# Designing a minibinder against a thiamine phosphate synthase/TenI domain-containing protein

The target was a thiamine phosphate synthase/TenI domain-containing protein from Hyphomicrobiales.

Target sequence: MTAQIFLIASPDVDATACTRMLDEALAASPVAALLLPRGSRPEGSYKALVKAVAPRAQAAGVAVLIEGDPGLVRTLGVDGIHVEGGVNEVRAATQALKPDFIVGAGRIASRHDAMSKGELGPDYIFFGPLAGPRDPEQREMARWWAEIMEVPSVLSDPAATAETATSEGAEFIGLGESVWTASEGVTARLEAIARALEANP

Starting binder: NRKIKFIYRLAKRVYRFRKKVPKLFDDDDDRKELIELLDKLEEAAEKAFKADDEEEARKYMEEYYDVQLEIMRLIYSVYVRKSNSN

The two are predicted to dock like this:
């Protein structure tokens, strides 16, 4: 089973650039999900971004995930929430949104934190950063989780290249900035990553 | 429904996870219980995917989550026992 693609948009991307990058990614590989990070945007700007991007992604079969207040999921008509918070935030999201919407739990501080959050019933546990270099401890926790736990997981490596990409047994690989800024283009970079993942499932 | 498609894409993981069960669990009763729960999990996901209306799909998704919680707690209890018995 080859890991599926979980795309993480840049936290400051505009809607036109995001849509173009998504289209280029879809030309390379099926995409399971697109996370639109809140970043530092005012709420109105964030909502405008989501409204502009989500219909295009959803029409292509891509689940759209947002950050912030669980109530925005229904208001904006997206598919779920990604929670970069503590156990209380994950619990609140699951209570508000299950079973109708996707709830993801990220910002995992330890194996015990992963287990505590996992018990709350998120649809996935997310190891690694939304941006920046790979985190060796997060990679190791993702491997451990994939070996012993049933709850699906994402290994996020926004700096991944075809040479370095690995899922460590996670159902999804999180991809971001290295794909978006590739000198050879989004499509070519993602094709190379997808091929590398298929060769080492 | 994109959530159900998202979950169903993951149903194939259950087959691979079943192959790890003998290596992860020392107790035969735990292994048997886990396999039975994995069967229920896969069935619930498949029924949610094949459901014709939203109410039926929601019913099977709730079953999916209930079973998944049972699996998580079983695995957690085994993990804690091994950690405490070093």
């Amino acid at each position: 089973m080859t890991a599926q693609i979980f795309l993480i948009a840049s936290p400051d991307v505009d809607a036109t650039a995001c849509t173009r990058m998504l289209d280029e990614a879809l030309a390379a590989s099926p995409v399971a999900a697109l996370l639109l990070p809140r970043g530092s945007r005012p709420e109105g700007s964030y909502k405008a971004l989501v409204k502009a991007v989500a219909p295009r992604a959803q029409a292509a079969g891509v689940a759209v995930l947002i950050e912030g207040d669980p109530g925005l999921v229904r208001t904006l008509g997206v598919d779920g929430i990604h929670v970069e918070g503590g156990v209380n935030e994950v619990r609140a999201a699951t209570q508000a949104l299950k079973p109708d919407f996707i709830v993801g739990a990220g910002r995992i501080a330890s194996r015990h934190d992963a287990m505590s959050k996992g018990e709350l019933g998120p649809d996935y546990i997310f190891f690694g950063p939304l941006a920046g270099p790979r985190d060796p401890e997060q990679r190791e926790m993702a491997r451990w989780w994939a070996e012993i736990m049933e709850v699906p997981s994402v290994l996020s490596d926004p700096a991944a290249t075809a040479e370095t990409a690995t899922s460590e047994g996670a159902e999804f690989i999180g991809l971001g900035e290295s794909v978006w800024t590739a000198s050879e283009g989004v499509t070519a970079r993602l094709e190379a990553i997808a091929r590398a993942l298929e060769a080492n499932p | 429904n994109r959530k159900i498609k998202f979950i169903y894409r993951l149903a194939k993981r259950v087959y691979r996870f079943r192959k790890k069960v003998p290596k992860l669990f020392d107790d035969d009763d735990d292994r048997k219980e886990l396999i039975e729960l994995l069967d229920k999990l896969e069935e619930a996901a498949e029924k949610a995917f094949k459901a014709d209306d939203e109410e039926e799909a929601r019913k099977y998704m709730e079953e999916y989550y209930d079973v998944q919680l049972e699996i998580m707690r079983l695995i957690y209890s085994v993990y804690v026992r091994k950690s405490n018995s070093n």

Nothing here was measured: every structure and every effect on binding is a prediction.

## Along the binder's first helix

The first candidate, L24I with M61L, was predicted to preserve the affinity of the starting design, which remained the template (the best design so far). In helix 1, Ile24 only grazed target Ile148, against which leucine had packed, but binder Pro22 moved onto that residue, perhaps compensating. Position 61, in helix 3, stayed marginal to target Pro99.

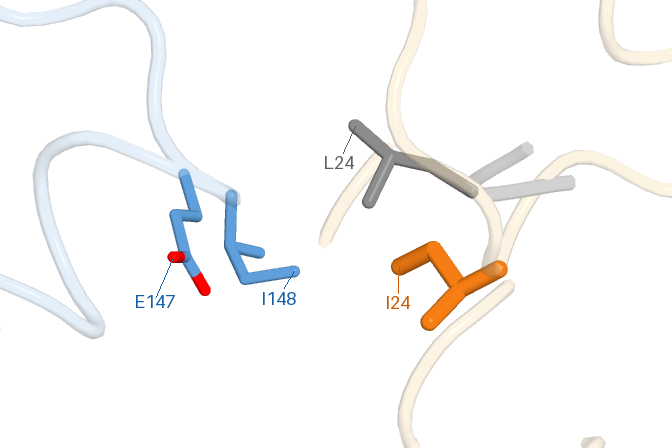
L24I beside target Glu147 and Ile148, with the old side chain gray, the new one orange and target residues blue. Only one of the repeated predictions is pictured each time, with dashes for its possible hydrogen bonds; a bond that most other predictions lack is treated as absent in the text.

Introducing R2L and K47N had no appreciable effect on predicted binding, and neither was kept. Binder Leu2 gave up arginine's salt bridge to target Asp79 but added packing on target Gly61 and Ala63, plausibly an even exchange. Position 47, in helix 2, made no lasting contact either way.

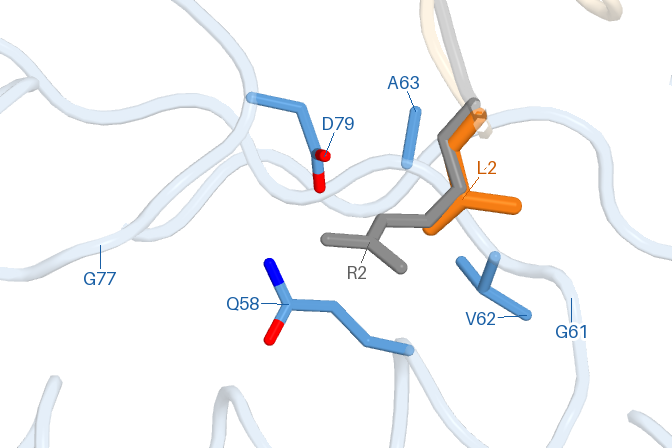
R2L near target Gln58, Gly61, Ala63 and Asp79.

The binder bearing R9K was predicted to engage the target about as tightly as the template, which stayed in place. The shorter lysine still reached target Gln4 but left Ala32, suggesting that this contact mattered little.

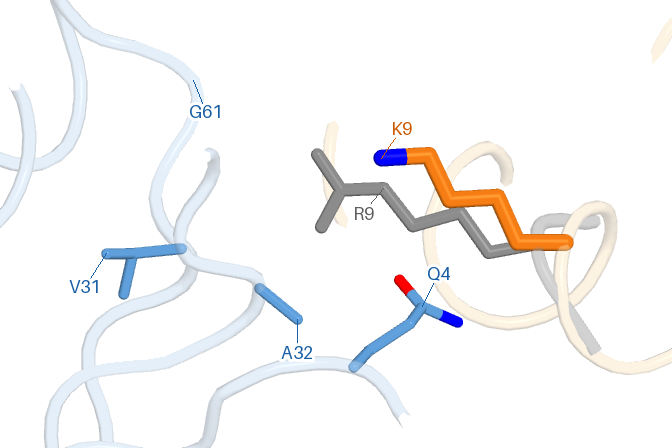
R9K near target Gln4 and Ala32.

## The third helix and its surroundings

Relative to the template, R58Y with L69K greatly weakened the predicted association and was discarded. Binder Arg58 had packed on target Pro99 and formed a salt bridge with Asp100; neutral tyrosine kept only packing on Asp100. Binder Lys69 scarcely reached target Glu119, where leucine had packed. Either loss could have contributed.

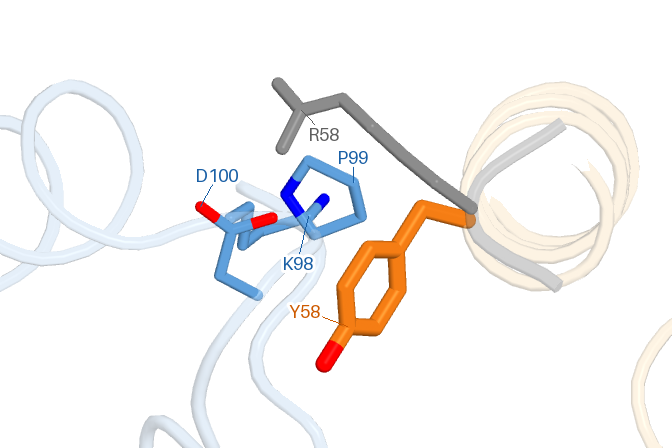
R58Y beside target Lys98, Pro99 and Asp100.

L24I with Y76V was likely an improvement in predicted binding, and this candidate became the template. Binder Ile24 and Val76 kept their predecessors' contacts with target Ile148 and Met115, respectively. Meanwhile, binder Pro22 and Ile75 gained packing on target Ile148, and binder Tyr79 hydrogen-bonded to target Arg111. The smaller valine may have let helix 3 settle closer, although it was never tested alone.

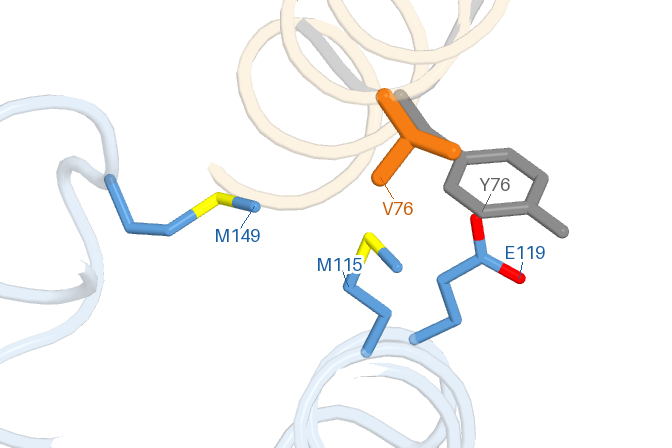
Y76V among target Met115, Glu119 and Met149.

The modelled interaction of the variant with K3Y, R9K, L69I and M72T gained strength over the template, and all four mutations were carried forward. Binder Tyr3 traded lysine's salt bridge with target Asp123 for hydrogen bonds to target Lys98 and Asp123, while still packing along Asp100 to Ile102. A ring tipped with a hydroxyl can serve both purposes.

In helix 3, Ile69 shifted from target Glu119 to Leu120 and Gly121. The shorter binder Thr72 kept target Gly118 and Glu119 but left Met115, Trp145 and Met149, and binder Lys9 only brushed target Gln4. No single mutation could be credited.

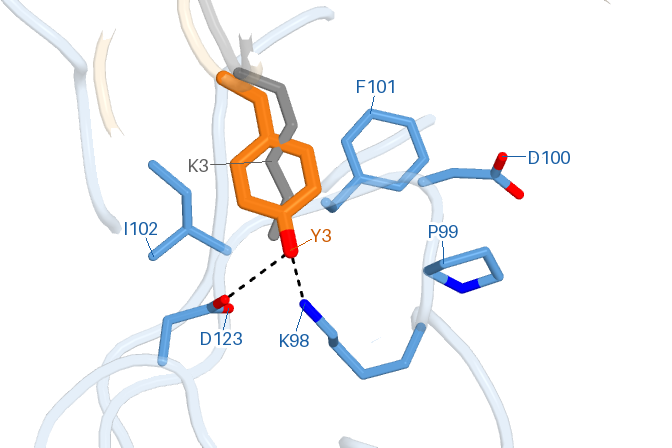
K3Y against target Lys98 to Ile102 and Asp123.

## Around target Pro99, Glu150 and Glu171

Together, R16K, R58L, Q68R and Y79M were predicted to reduce affinity, so the template stood. Binder Arg68 replaced glutamine's hydrogen bond to target Glu150 with a salt bridge. However, binder Leu58 could not pair with target Asp100, and binder Met79 lacked tyrosine's contacts with target Arg111, Met115 and Trp144. These losses may have outweighed the new charge pair. Binder position 16 had no stable contact before or after.

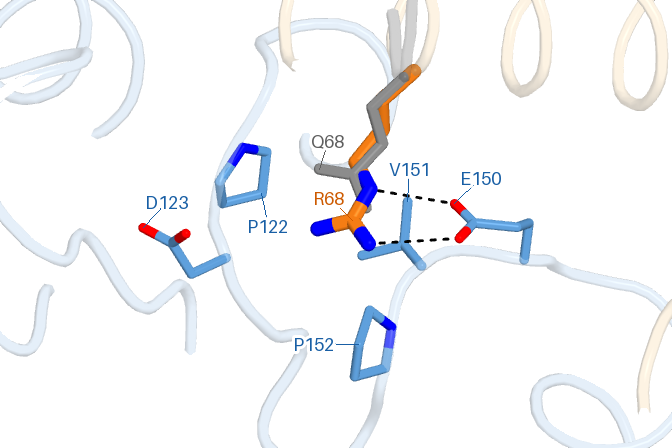
Q68R near target Glu150, Val151 and Pro152.

When introduced together, R13P, L41Q, R58F and I69M impaired predicted binding and were dropped. Binder Arg13 had hydrogen-bonded to the backbone of target Met149 and Glu150 and formed a salt bridge with Glu171. Proline could do neither, and it also tends to disrupt helices. Binder Phe58 lost the bridge to target Asp100. A hydrogen bond from binder Gln41 to target Glu150 and added packing of binder Met69 on target Glu119 apparently did not compensate.

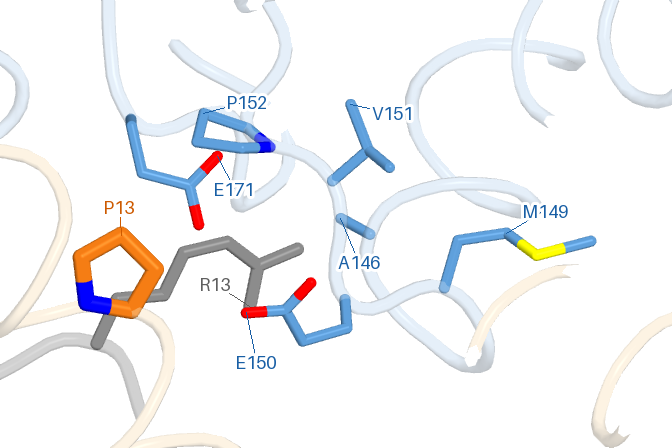
R13P beside target Met149 to Pro152 and Glu171.

The E62F binder was expected to hold the target about as tightly as the template and was not adopted. Its new ring in helix 3 packed on target Pro99, which glutamate had hardly reached. Binder Arg58 lost its own contact with that proline, possibly cancelling the gain.

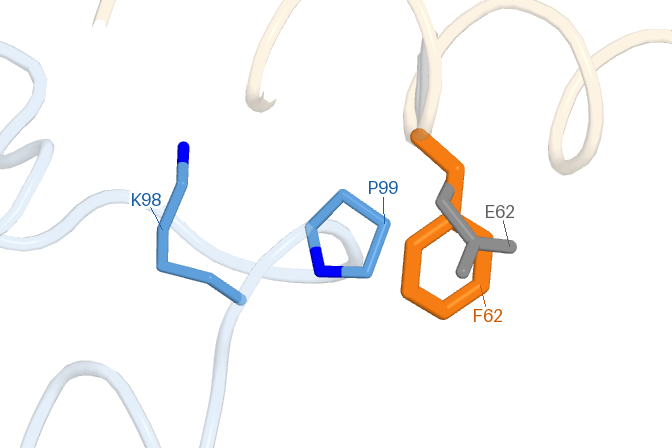
E62F beside target Lys98 and Pro99.

R13E with R58I sharply weakened the modelled association and was rejected. Binder Glu13 lost arginine's backbone hydrogen bonds and placed a negative charge close to target Glu171, while binder Ile58 was nearly out of reach of target Pro99 and Asp100. Removing both salt bridges and adding repulsion offered a plausible explanation.

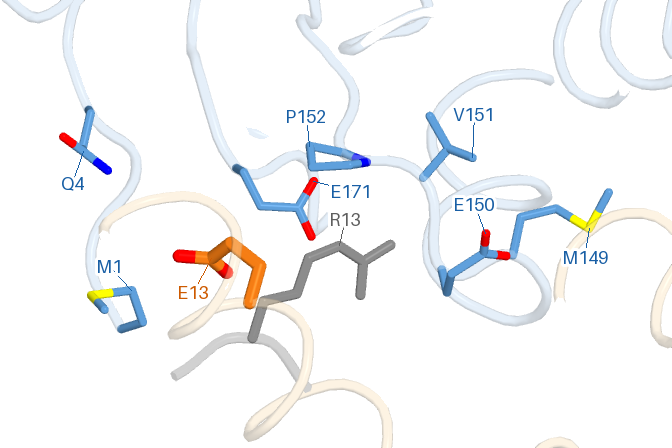
R13E near target Glu150, Pro152 and Glu171.

R13Y with L41G was likely a setback for predicted binding, and the template was retained. Binder Tyr13 packed on target Met1 and Glu171 and hydrogen-bonded to Gln4, but lacked arginine's charge and backbone bonds. Binder Gly41, with no side chain, lost leucine's packing on target Glu150.

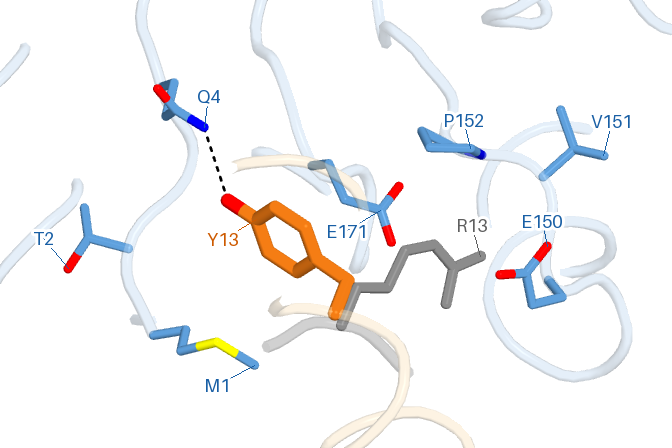
R13Y among target Met1, Gln4, Glu150 and Glu171.

The predicted interaction of the variant with F6Y, L38I, Y65F and Q68E roughly kept the template's strength, so nothing was carried forward. Binder Tyr6 exchanged packing on target Ile102 and Phe172 for a hydrogen bond to Asp123. Binder Phe65 kept target Lys98 and swapped Gly121 for Pro99, while binder Ile38 lost a faint contact with target Glu150. Binder Glu68 put a like charge beside that same glutamate, and the contacts did not clearly explain why this was tolerated.

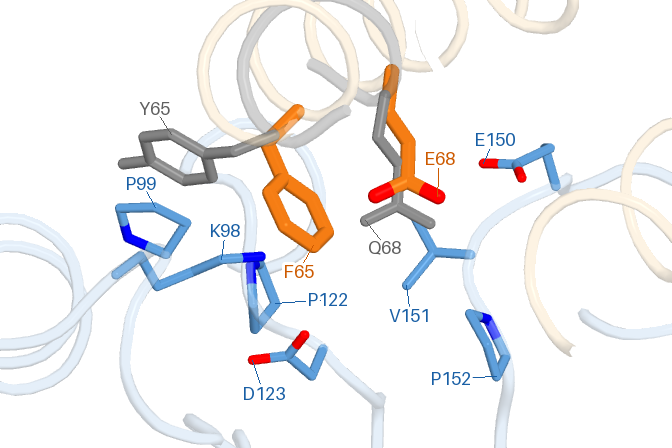
Q68E and Y65F near target Lys98, Pro99, Glu150 and Val151.

R13Y with Y64T was predicted to lower affinity and was set aside. Binder Tyr13 again bonded to target Gln4 while losing the salt bridge and backbone bonds. Binder Tyr64 had only skimmed target Glu150, and threonine made no stable contact. A second decline with R13Y, alongside a different partner, pointed toward position 13 as the cause.

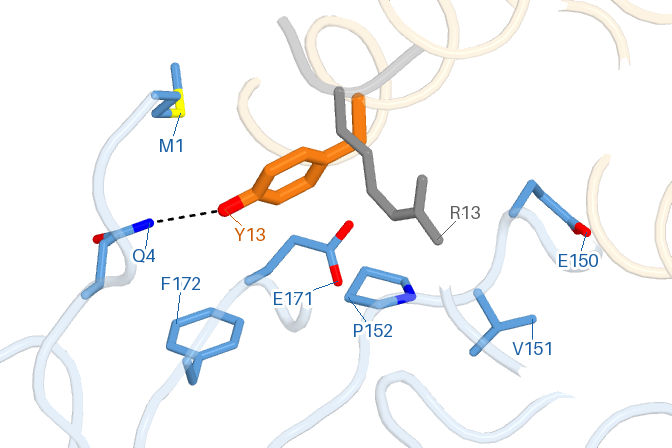
R13Y among target Gln4, Pro152 and Glu171.

Introducing L10Y, R13E, Y65W and I69A impaired computed binding, leaving the template unchanged. Binder Tyr10 kept target Pro152 but lost leucine's packing on Glu171 and Phe172, and binder Glu13 touched only target Met1. The small binder Ala69 gave up close packing on target Leu120 and Gly121. Binder Trp65 added a hydrogen bond to the backbone of target Gly121, apparently too little to offset these losses.

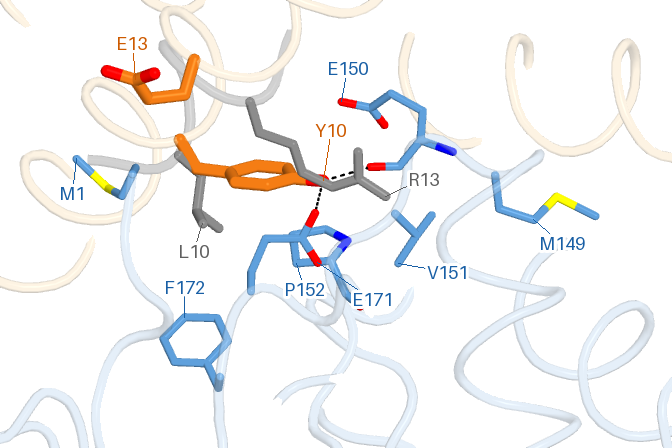
R13E and L10Y near target Met1, Pro152, Glu171 and Phe172.

## The flanks of the interface

The binder bearing K9R, R16M, I75G and Y79F was predicted to engage the target less tightly and was not kept. Binder Gly75 lost isoleucine's close packing on target Met149. Binder Phe79 preserved the ring contacts with target Met115, Trp144 and Ile148, but had no hydroxyl for Arg111. Binder Arg9 and Met16 made little or no contact. The whole binder also shifted on the target, making the cause hard to assign.

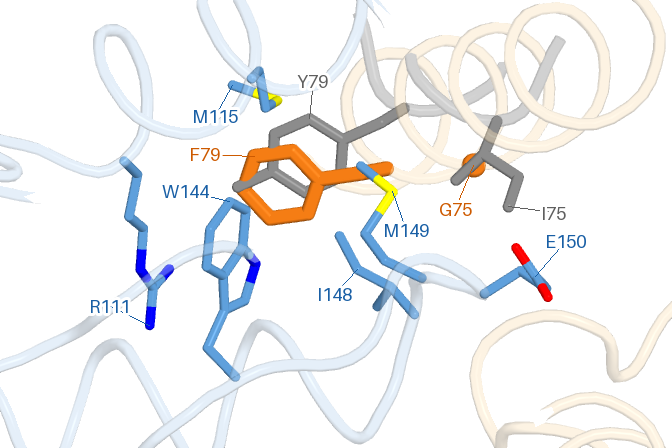
Y79F and I75G near target Arg111, Met115, Trp144, Ile148 and Met149.

Y3H with V14N left the predicted association essentially unaltered, and the template stayed. Binder His3 replaced tyrosine's hydrogen bonds with bonds to the backbone of target Pro99 and Asp100, and kept most of the packing. Binder position 14 remained at the fringe of target Glu150. Notably, binder Arg13 lost its bridge to target Glu171 without a net penalty, so that pairing alone may not explain the value of arginine.

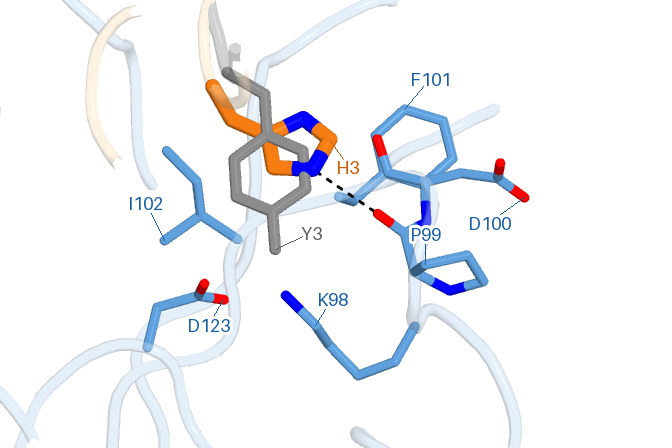
Y3H against target Lys98 to Ile102 and Asp123.

K23R was likely an improvement in predicted affinity, and it entered the template. Lys23, in helix 1, had made no lasting contact, whereas arginine formed a salt bridge with target Glu147. Binder Lys20 also bonded to the backbone of target Ala146, though binder Pro22 left target Ile148. As the only mutation, K23R could be credited, probably through its longer reach and forked charged group.

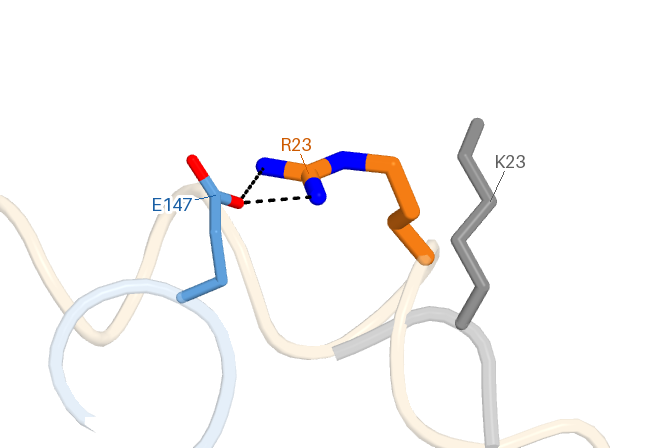
K23R beside target Glu147.

## What the target wants from a binder

The best design overall carried K3Y, R9K, K23R, L24I, L69I, M72T and Y76V. It was predicted to bind far better than the start, with a confidently modelled interface.

Final binder: NRYIKFIYKLAKRVYRFRKKVPRIFDDDDDRKELIELLDKLEEAAEKAFKADDEEEARKYMEEYYDVQIEITRLIVSVYVRKSNSN

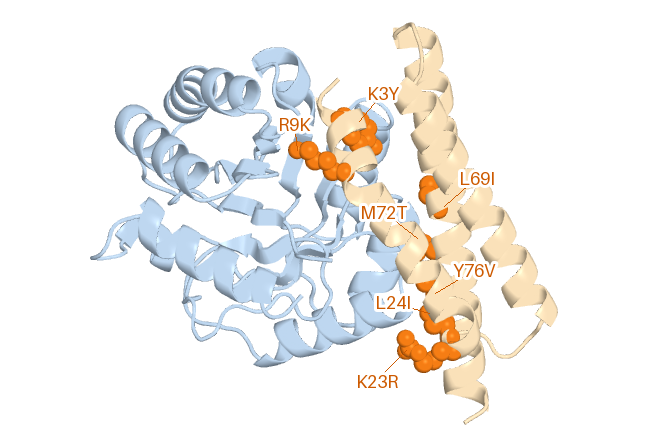
The final complex, with the target pale blue, the binder pale orange and side chains that differ from the start as orange spheres.

The predictions favored arginines facing the target's acidic residues: binder Arg23 at Glu147, binder Arg58 at Asp100, and binder Arg13 by Glu150 and Glu171, where it also bonded to the target backbone. Every candidate that replaced Arg13 or Arg58 fared worse, although each carried other mutations too.

They also favored rings with polar groups at the flanks: tyrosine or histidine at binder position 3, along target Asp100 to Ile102, and tyrosine at binder position 79, between target Arg111 and Trp144. Hydrophobic packing came from binder Leu10 on target Pro152 and Phe172, and from binder Phe17, Ile24 and Ile75 around target Ile148 and Met149. Compact, branched side chains at binder positions 69, 72 and 76 appeared to suit the target surface from Met115 to Gly121.

The changes to avoid, on these predictions, were removing the positive charge at binder position 13 or 58, cutting binder packing residues 41, 69 or 75 down to glycine or alanine, and losing the hydroxyl of binder Tyr79.